The target is a bacterial anti-anti-sigma factor.

Target sequence: MGVPLIEHDRYLLVPIQSRLTDTELSELRAALLRWVREQHPRGVMIDVTLLDVLDAYAVRTLSDVGHWARLGGAPTVVVGIRSEVAQAMDRFGLAFEEVATAPNWAEGLRVLAESA

Starting minibinder sequence: MSEEKKEALKDLPEVAAFIANTVKNNLKEIEGKLESVKKNLEAGDFEEAAFTAMLVIRIIKSSLRLLKHLERKYEKVMKMP

Co-folded model of the target and the binder:
């Protein structure tokens, strides 16, 4: 389990610090969904600021987290998508579906607070 | 043919290869998850079977989005001067 899961003010903060393997992404998905079900956080913030690439599996898996967490009562936002990463995603048709995005932590927190 | 169209025609095969490979991998993942659904049903693990089936649906939707993206990209390029 390489990704820290940090609780702050009843929010779950997920700073992804390096590219995750498909296995690590699947494990992160399971851990996050369990936390949401058991702890009922006010929201989830997934921070990808340190990633210079997001592949198809990562985008789908993080979108799944956001979708299921929202159905479990925890609004979720992905923050920190760099402009060059967003351009590559657009080129290949990758998109975060059914999960909110925001440019940075401050906007992300505002999105989560309004959704609560 | 415009220079913009020439650049788009060079890009299209790379995007197509990426999407085709991604969808192929998605199909392999779906096959594995369908086998898991069967095993879960045989074991009476209905909650796990339902969750796994829902993951299959999301993989299909992701694949469709990629295929639609490629379709729209091809159509756009063909309409360029």
């Amino acid at each position: 389990m390489g990704v820290p899961l940090i609780e702050h003010d009843r929010y779950l903060l997920v700073p992804i610090q390096s590219r995750l393997t498909d296995t690590e992404l699947s494990e992160l998905r399971a851990a996050l969904l369990r936390w949401v079900r058991e702890q009922h956080p006010r929201g989830v913030m997934i921070d990808v600021t340190l990633l210079d690439v997001l592949d198809a599996y990562a985008v789908r898996t993080l979108s799944d987290v956001g979708h299921w967490a929202r159905l479990g009562g925890a609004p979720t936002v992905v923050v920190g998508i760099r402009s060059e990463v967003a351009q590559a995603m657009d080129r290949f048709g990758l998109a975060f579906e059914e999960v909110a995005t925001a440019p940075n932590w401050a906007e992300g927190l505002r999105v989560l607070a309004e959704s609560a | 043919m415009s220079e913009e169209k020439k650049e788009a025609l060079k890009d299209l095969p790379e995007v197509a290869a990426f999407i085709a490979n991604t969808v192929k991998n998605n199909l392999k993942e779906i096959e594995g998850k369908l086998e898991s659904v069967k095993k879960n049903l045989e074991a009476g693990d209905f909650e796990e079977a339902a969750f796994t089936a829902m993951l299959v649906i999301r993989i299909i939707k992701s694949s469709l989005r990629l295929l639609k993206h490629l379709e729209r990209k091809y159509e756009k390029v063909m309409k360029m001067p």

All structures and outcomes here come from a structural model, so they are plausible predictions that no experiment has checked.

The first candidate makes two swaps in the binder, E14W/K73Q. Glu14, on helix 1, forms a salt bridge with the target's Arg91, while Lys73, on helix 2, only grazes that arginine. The pair scores far below the starting sequence, which remains the working design. Trp14 hardly reaches target Arg91 and Phe92, and Gln73 has no lasting contact. Losing the salt bridge is the likeliest cost, though either swap could contribute.

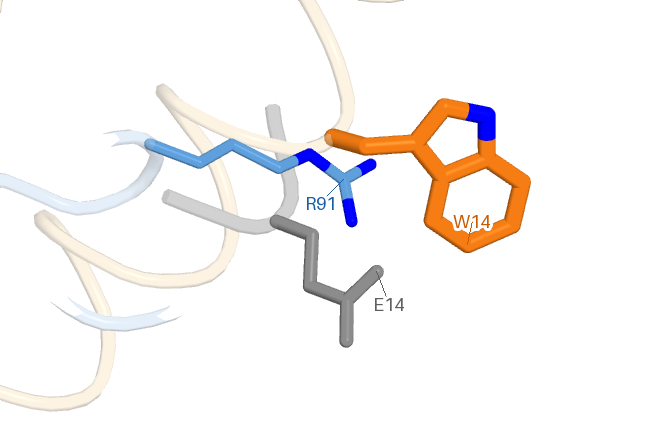
E14W is shown beside Arg91, with the old side chain in gray, the new one in orange and the target in blue. Dashes in these pictures mark polar contacts in a single prediction; the text goes by what most predictions agree on, which may be fewer bonds.

F18V shrinks a helix 1 phenylalanine that rests against the target's Phe92 and Leu94. This candidate scores below the working design. Valine still meets Phe92 but no longer reaches Leu94, suggesting that it takes a larger side chain to span this hydrophobic patch.

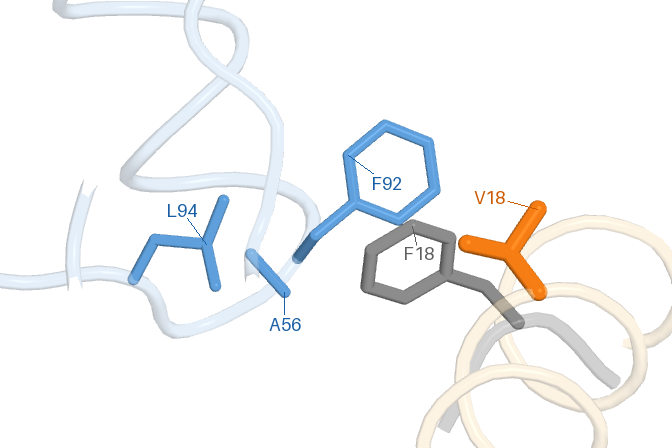
F18V appears with target Ala56, Phe92 and Leu94.

F18L/L55F puts leucine at the same site and enlarges Leu55, a helix 2 residue that brushes target Arg29, Asp64 and Trp68. The result lands far below the working design. Phe55 settles against Arg29 and Asp64, but Leu18, like valine, keeps target Phe92 and loses Leu94. Being hydrophobic seems insufficient at position 18, although the new ring at 55 may share the blame.

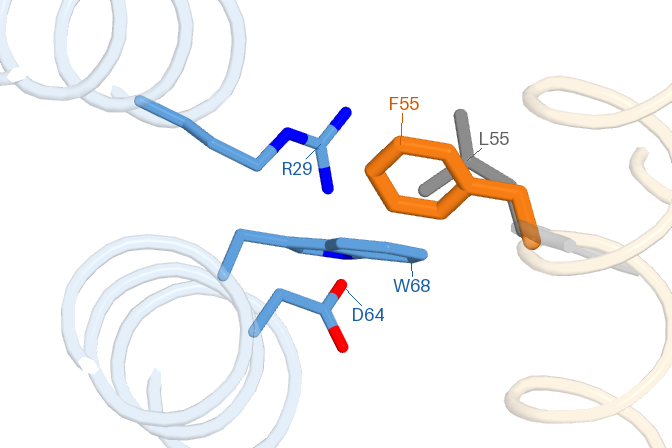
L55F is drawn among target Arg29, Asp64 and Trp68.

S62Q lengthens a helix 2 serine that only just reaches the target's Arg60. It scores above the working design and is carried forward. Gln62 lies against target Ala56 and Arg60, hydrogen bonding to the arginine and to the alanine's backbone. Glutamine probably helps by carrying a polar group across a gap that serine cannot bridge. Elsewhere, binder Lys33 gains a salt bridge with target Asp22.

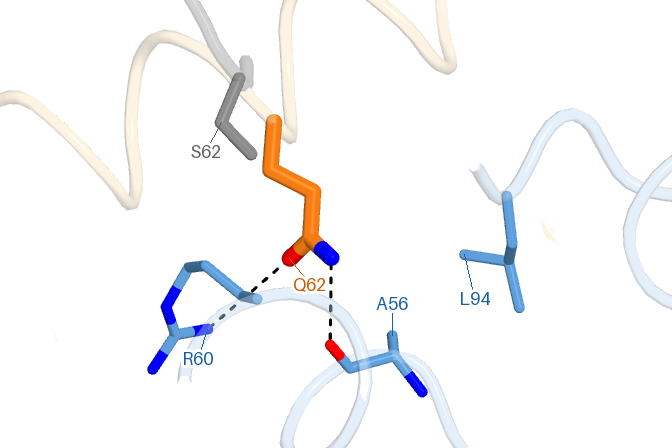
S62Q is shown with target Ala56, Arg60 and Leu94.

V15D/I19T makes two helix 1 residues more polar. Val15 sits against the target's Phe92, and Ile19 skims the same ring. Together the swaps score far below the working design. Asp15 forms a salt bridge with target Arg91, Thr19 has no stable partner, and the binder shifts, with its Phe18 losing target Leu94. The new charge pair apparently cannot make up for disrupted hydrophobic packing.

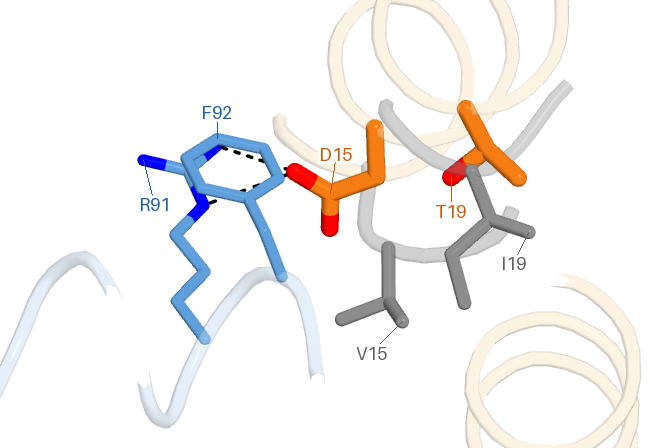
V15D/I19T appears alongside target Arg91 and Phe92.

On helix 2, Q62W/L66S replaces the glutamine bonded to target Ala56 and Arg60, plus a leucine lying against target Gly93. This combination comes in below the working design. Trp62 spreads over the target's Val59, Arg60, Ser63 and Glu97 without glutamine's hydrogen bonds, and Ser66 makes no consistent contact. The missing bonds, the missing leucine or both may outweigh the broader packing.

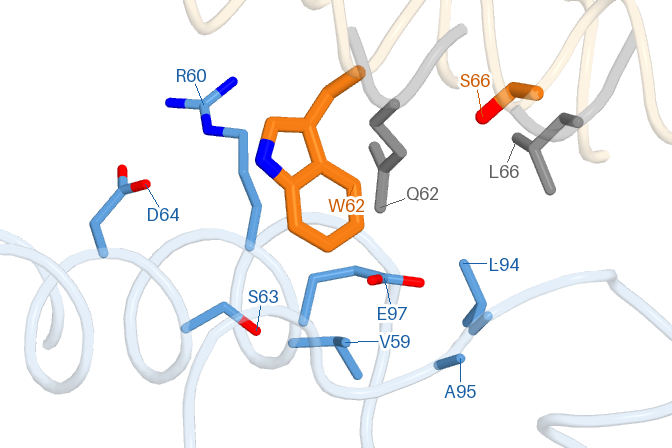
Q62W/L66S is drawn with target residues including Val59, Arg60, Ser63 and Glu97.

R58N/Q62Y changes Gln62 again, along with Arg58 one helical turn away. That arginine lies against target Asp64 and His67 and forms salt bridges with Asp64 and Glu98. The candidate scores below the working design. Asn58 touches and hydrogen bonds to Asp64 but has no charge to offer, while Tyr62 leans on target Arg60 and Ser63 without the glutamine's bonds. Binder Lys61 also loses its salt bridge to Glu98. Both swaps give up polar interactions, so either could explain the drop.

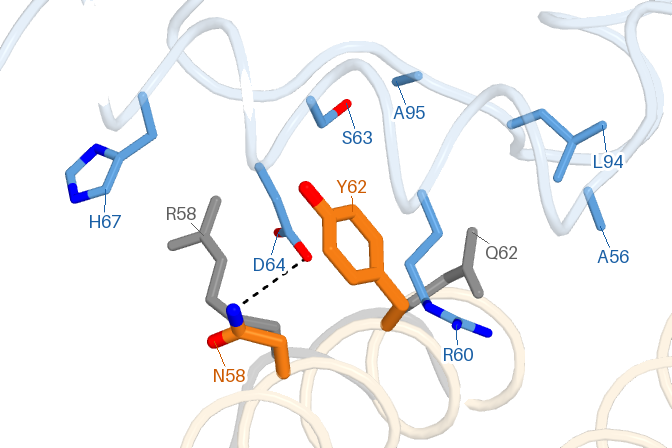
R58N/Q62Y is shown with target residues including Ala56, Arg60, Ser63, Asp64 and His67.

K33Y/M54E alters one residue on each helix: Lys33, paired with target Asp22, and Met54, which rests on target Trp68. The pair scores above the working design, so both swaps join S62Q. Tyr33 only grazes target Arg29, and Glu54 stays against Trp68. Nearby, binder Leu55 now packs against Arg29, and binder Arg58 gains hydrogen bonds to the target's His67 and Ser63 backbone. Binder Glu29 also no longer sits close to the similarly charged Asp22. The benefit may come from these indirect adjustments, and neither swap can be credited alone.

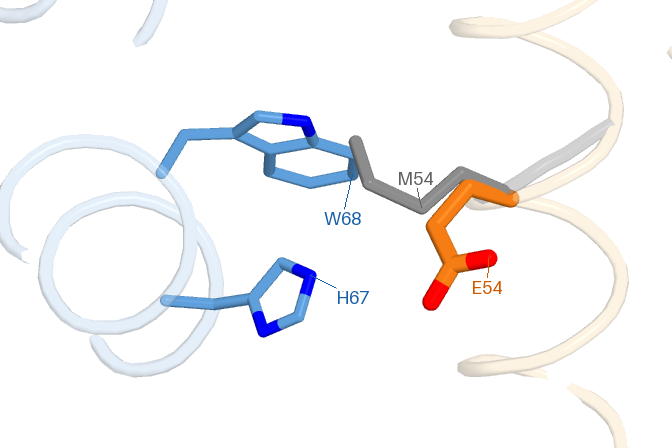
M54E appears beside target His67 and Trp68, with the old binder laid onto the new pose.

E29G removes the helix 1 side chain that forms a salt bridge with the target's Arg60. This single swap falls far below the working design. Glycine makes no lasting contact with the target. The lost charge pair is the obvious suspect, and glycine's flexibility may also unsettle the helix.

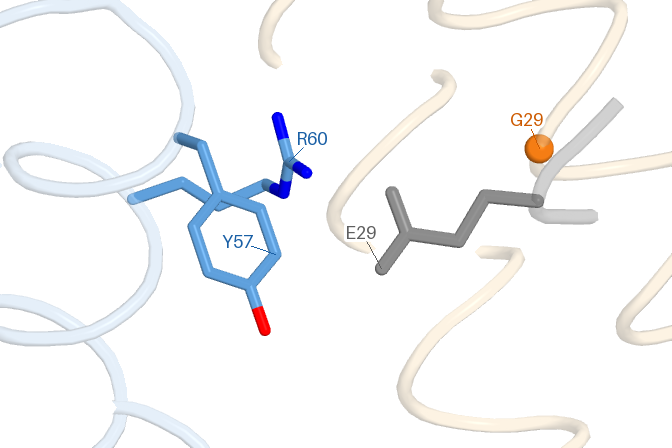
E29G is drawn with target Tyr57 and Arg60.

E14A/H69Q changes Glu14, the partner of target Arg91, together with His69 on helix 2. The histidine nestles against target Phe92 and Gly93 and hydrogen bonds to the backbone of Arg91 and Gly93. The candidate scores far below the working design. Ala14 scarcely meets the target, and Gln69 keeps only the packing against Gly93. Binder Lys73 picks up hydrogen bonds to the backbone of target Asp90 and Arg91, but these seem a poor exchange for the combined losses.

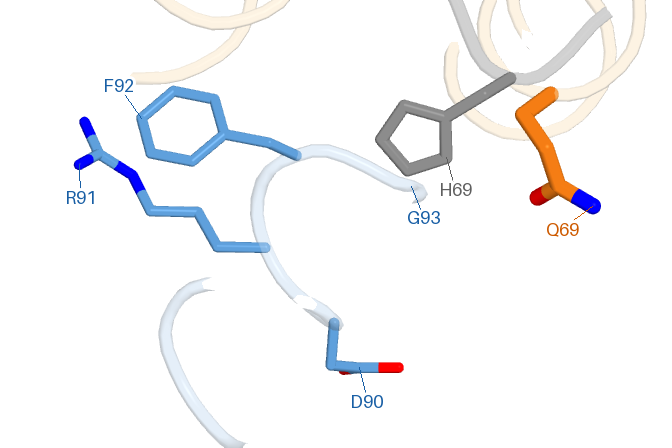
H69Q is shown among target Asp90, Arg91, Phe92 and Gly93.

E29S/K73Q revisits Glu29, which pairs with target Arg60, and Lys73, which lightly touches target Arg91. It ends up far below the working design. Neither new residue holds a contact with the target. Serine is less flexible than glycine, so the two results at position 29 point toward the missing salt bridge as their shared problem, though K73Q may add to it here.

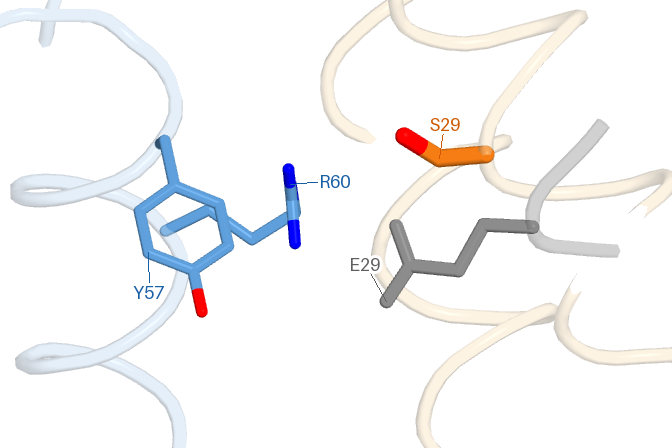
E29S appears next to target Tyr57 and Arg60.

Y33W enlarges a helix 1 ring that makes only glancing contact with the target's Arg29. It scores about level with the working design, and tyrosine stays. Tryptophan touches Arg29 just as lightly, which suggests a position on the rim of the interface with room for either ring.

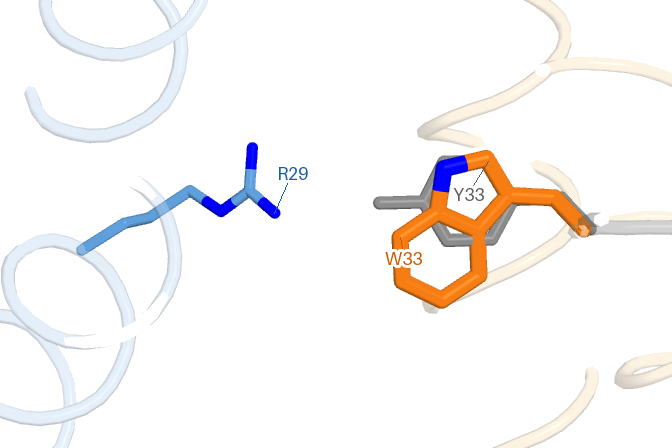
Y33W is drawn beside target Arg29.

E54S/L66R changes two helix 2 residues, Glu54 against target Trp68 and Leu66 against target Gly93. This candidate drops far below the working design. Ser54 still meets Trp68 and Arg66 lies against target Leu94, but binder Gln62 loses its hydrogen bonds to target Ala56 and Arg60. A long, charged residue beside the hydrophobic patch may disturb the neighboring glutamine, although the serine could also be costly.

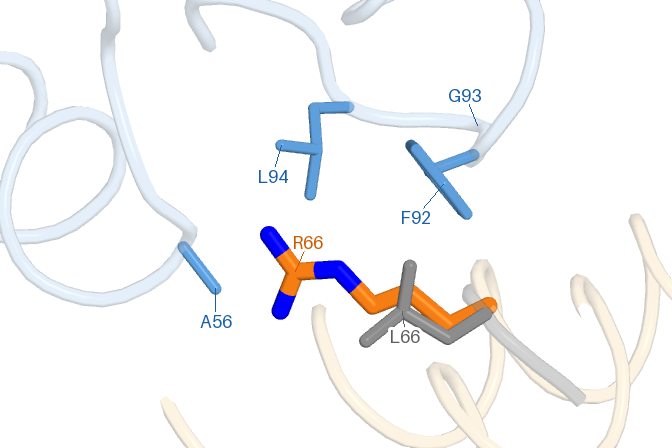
L66R is shown with target Ala56, Phe92, Gly93 and Leu94.

V15E puts a charge in place of the helix 1 valine that touches target Phe92. The swap scores below the working design. Glu15 keeps the Phe92 contact and adds both packing and a salt bridge with target Arg91, so contacts alone do not explain the decline. One possibility, which also fits the earlier aspartate, is that partly burying a carboxylate here costs more than the salt bridge returns.

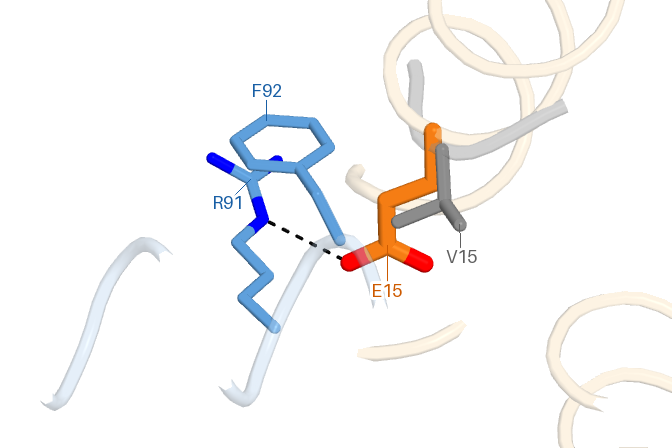
V15E appears with target Arg91 and Phe92.

E54T shortens the helix 2 glutamate that lies against target Trp68. The result is below the working design. Threonine still touches Trp68, while binder Leu55 loses its contact with target Arg29. These small changes offer no clear explanation. Threonine and serine both favor helices less than glutamate or methionine, which may matter at this site.

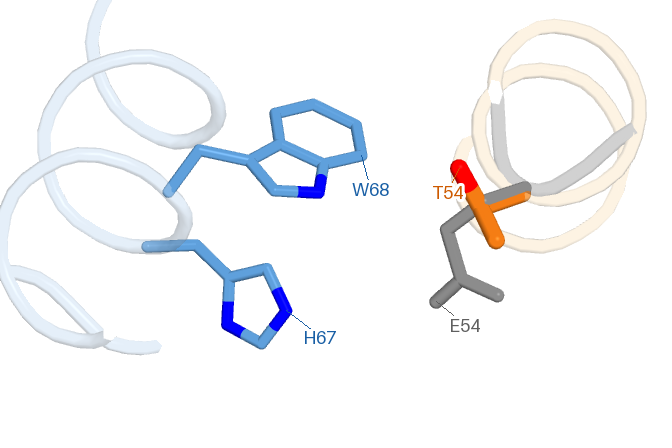
E54T is drawn alongside target His67 and Trp68.

I59W places a large ring on helix 2, where isoleucine rests against the target's Arg60. It scores far below the working design. Trp59 contacts target Tyr57 and Arg60 and hydrogen bonds to Asp64, but binder Glu29 loses its salt bridge to Arg60. The binder's Leu55 and Arg58 also come away from target Arg29 and Trp68, respectively. The added bulk probably displaces interactions worth more than those it creates.

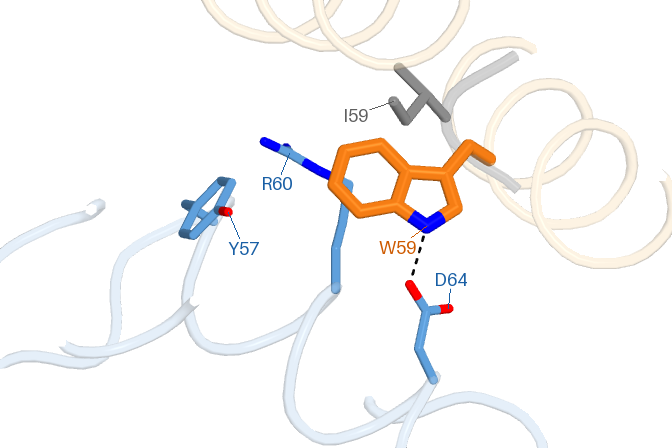
I59W is shown among target Tyr57, Arg60 and Asp64.

L55M substitutes a more flexible side chain for the helix 2 leucine touching target Arg29 and Trp68. The candidate scores roughly even with the working design, which keeps its leucine. Methionine holds on to Trp68 and gives up Arg29, suggesting that the Arg29 contact matters little.

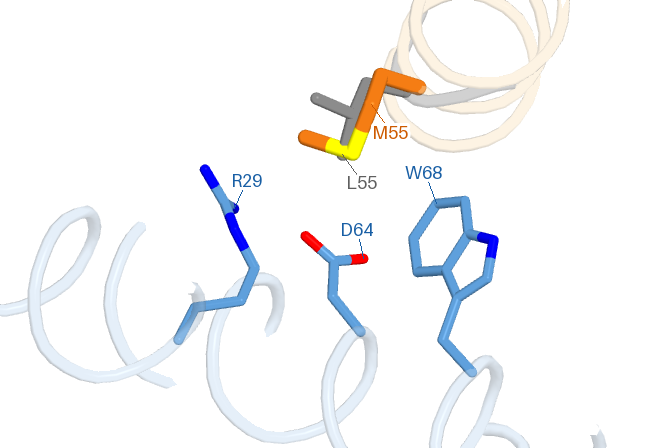
L55M appears with target Arg29, Asp64 and Trp68.

The best design overall carries K33Y/M54E/S62Q. It scores far above the starting binder, and its interface is predicted with confidence.

Final sequence: MSEEKKEALKDLPEVAAFIANTVKNNLKEIEGYLESVKKNLEAGDFEEAAFTAELVIRIIKQSLRLLKHLERKYEKVMKMP

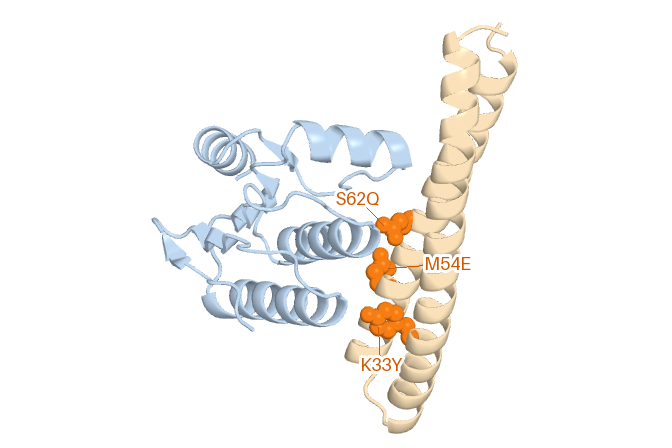
The whole final complex shows the target in pale blue and the binder in pale orange, with side chains that differ from the start as orange spheres.

On binder helix 1, the predictions favor acidic residues facing the target's arginines: Asp11 and Glu14 for Arg91, and especially Glu29 for Arg60. Between them, the target's Phe92 and Leu94 call for hydrophobic cover, supplied by valine at binder position 15 and a full phenylalanine ring at 18.

On helix 2, the clearest gain comes from glutamine at 62, long and polar enough to hydrogen bond with target Ala56 and Arg60. Paired swaps give less direct support to binder Arg58 facing target Asp64 and Glu98, and to binder Leu66 and His69 against the target's Gly93 loop. Isoleucine suits position 59, and glutamate does better than threonine at 54. There is more freedom at 33, which accepts tyrosine or tryptophan, and at 55, which accepts leucine or methionine.

The predictions argue against an acid at binder position 15, a smaller side chain at 18, loss of the charge at 29 and a bulky ring at 59. Against this target, they favor adding contacts that leave the key salt bridges, backbone hydrogen bonds and hydrophobic cover intact.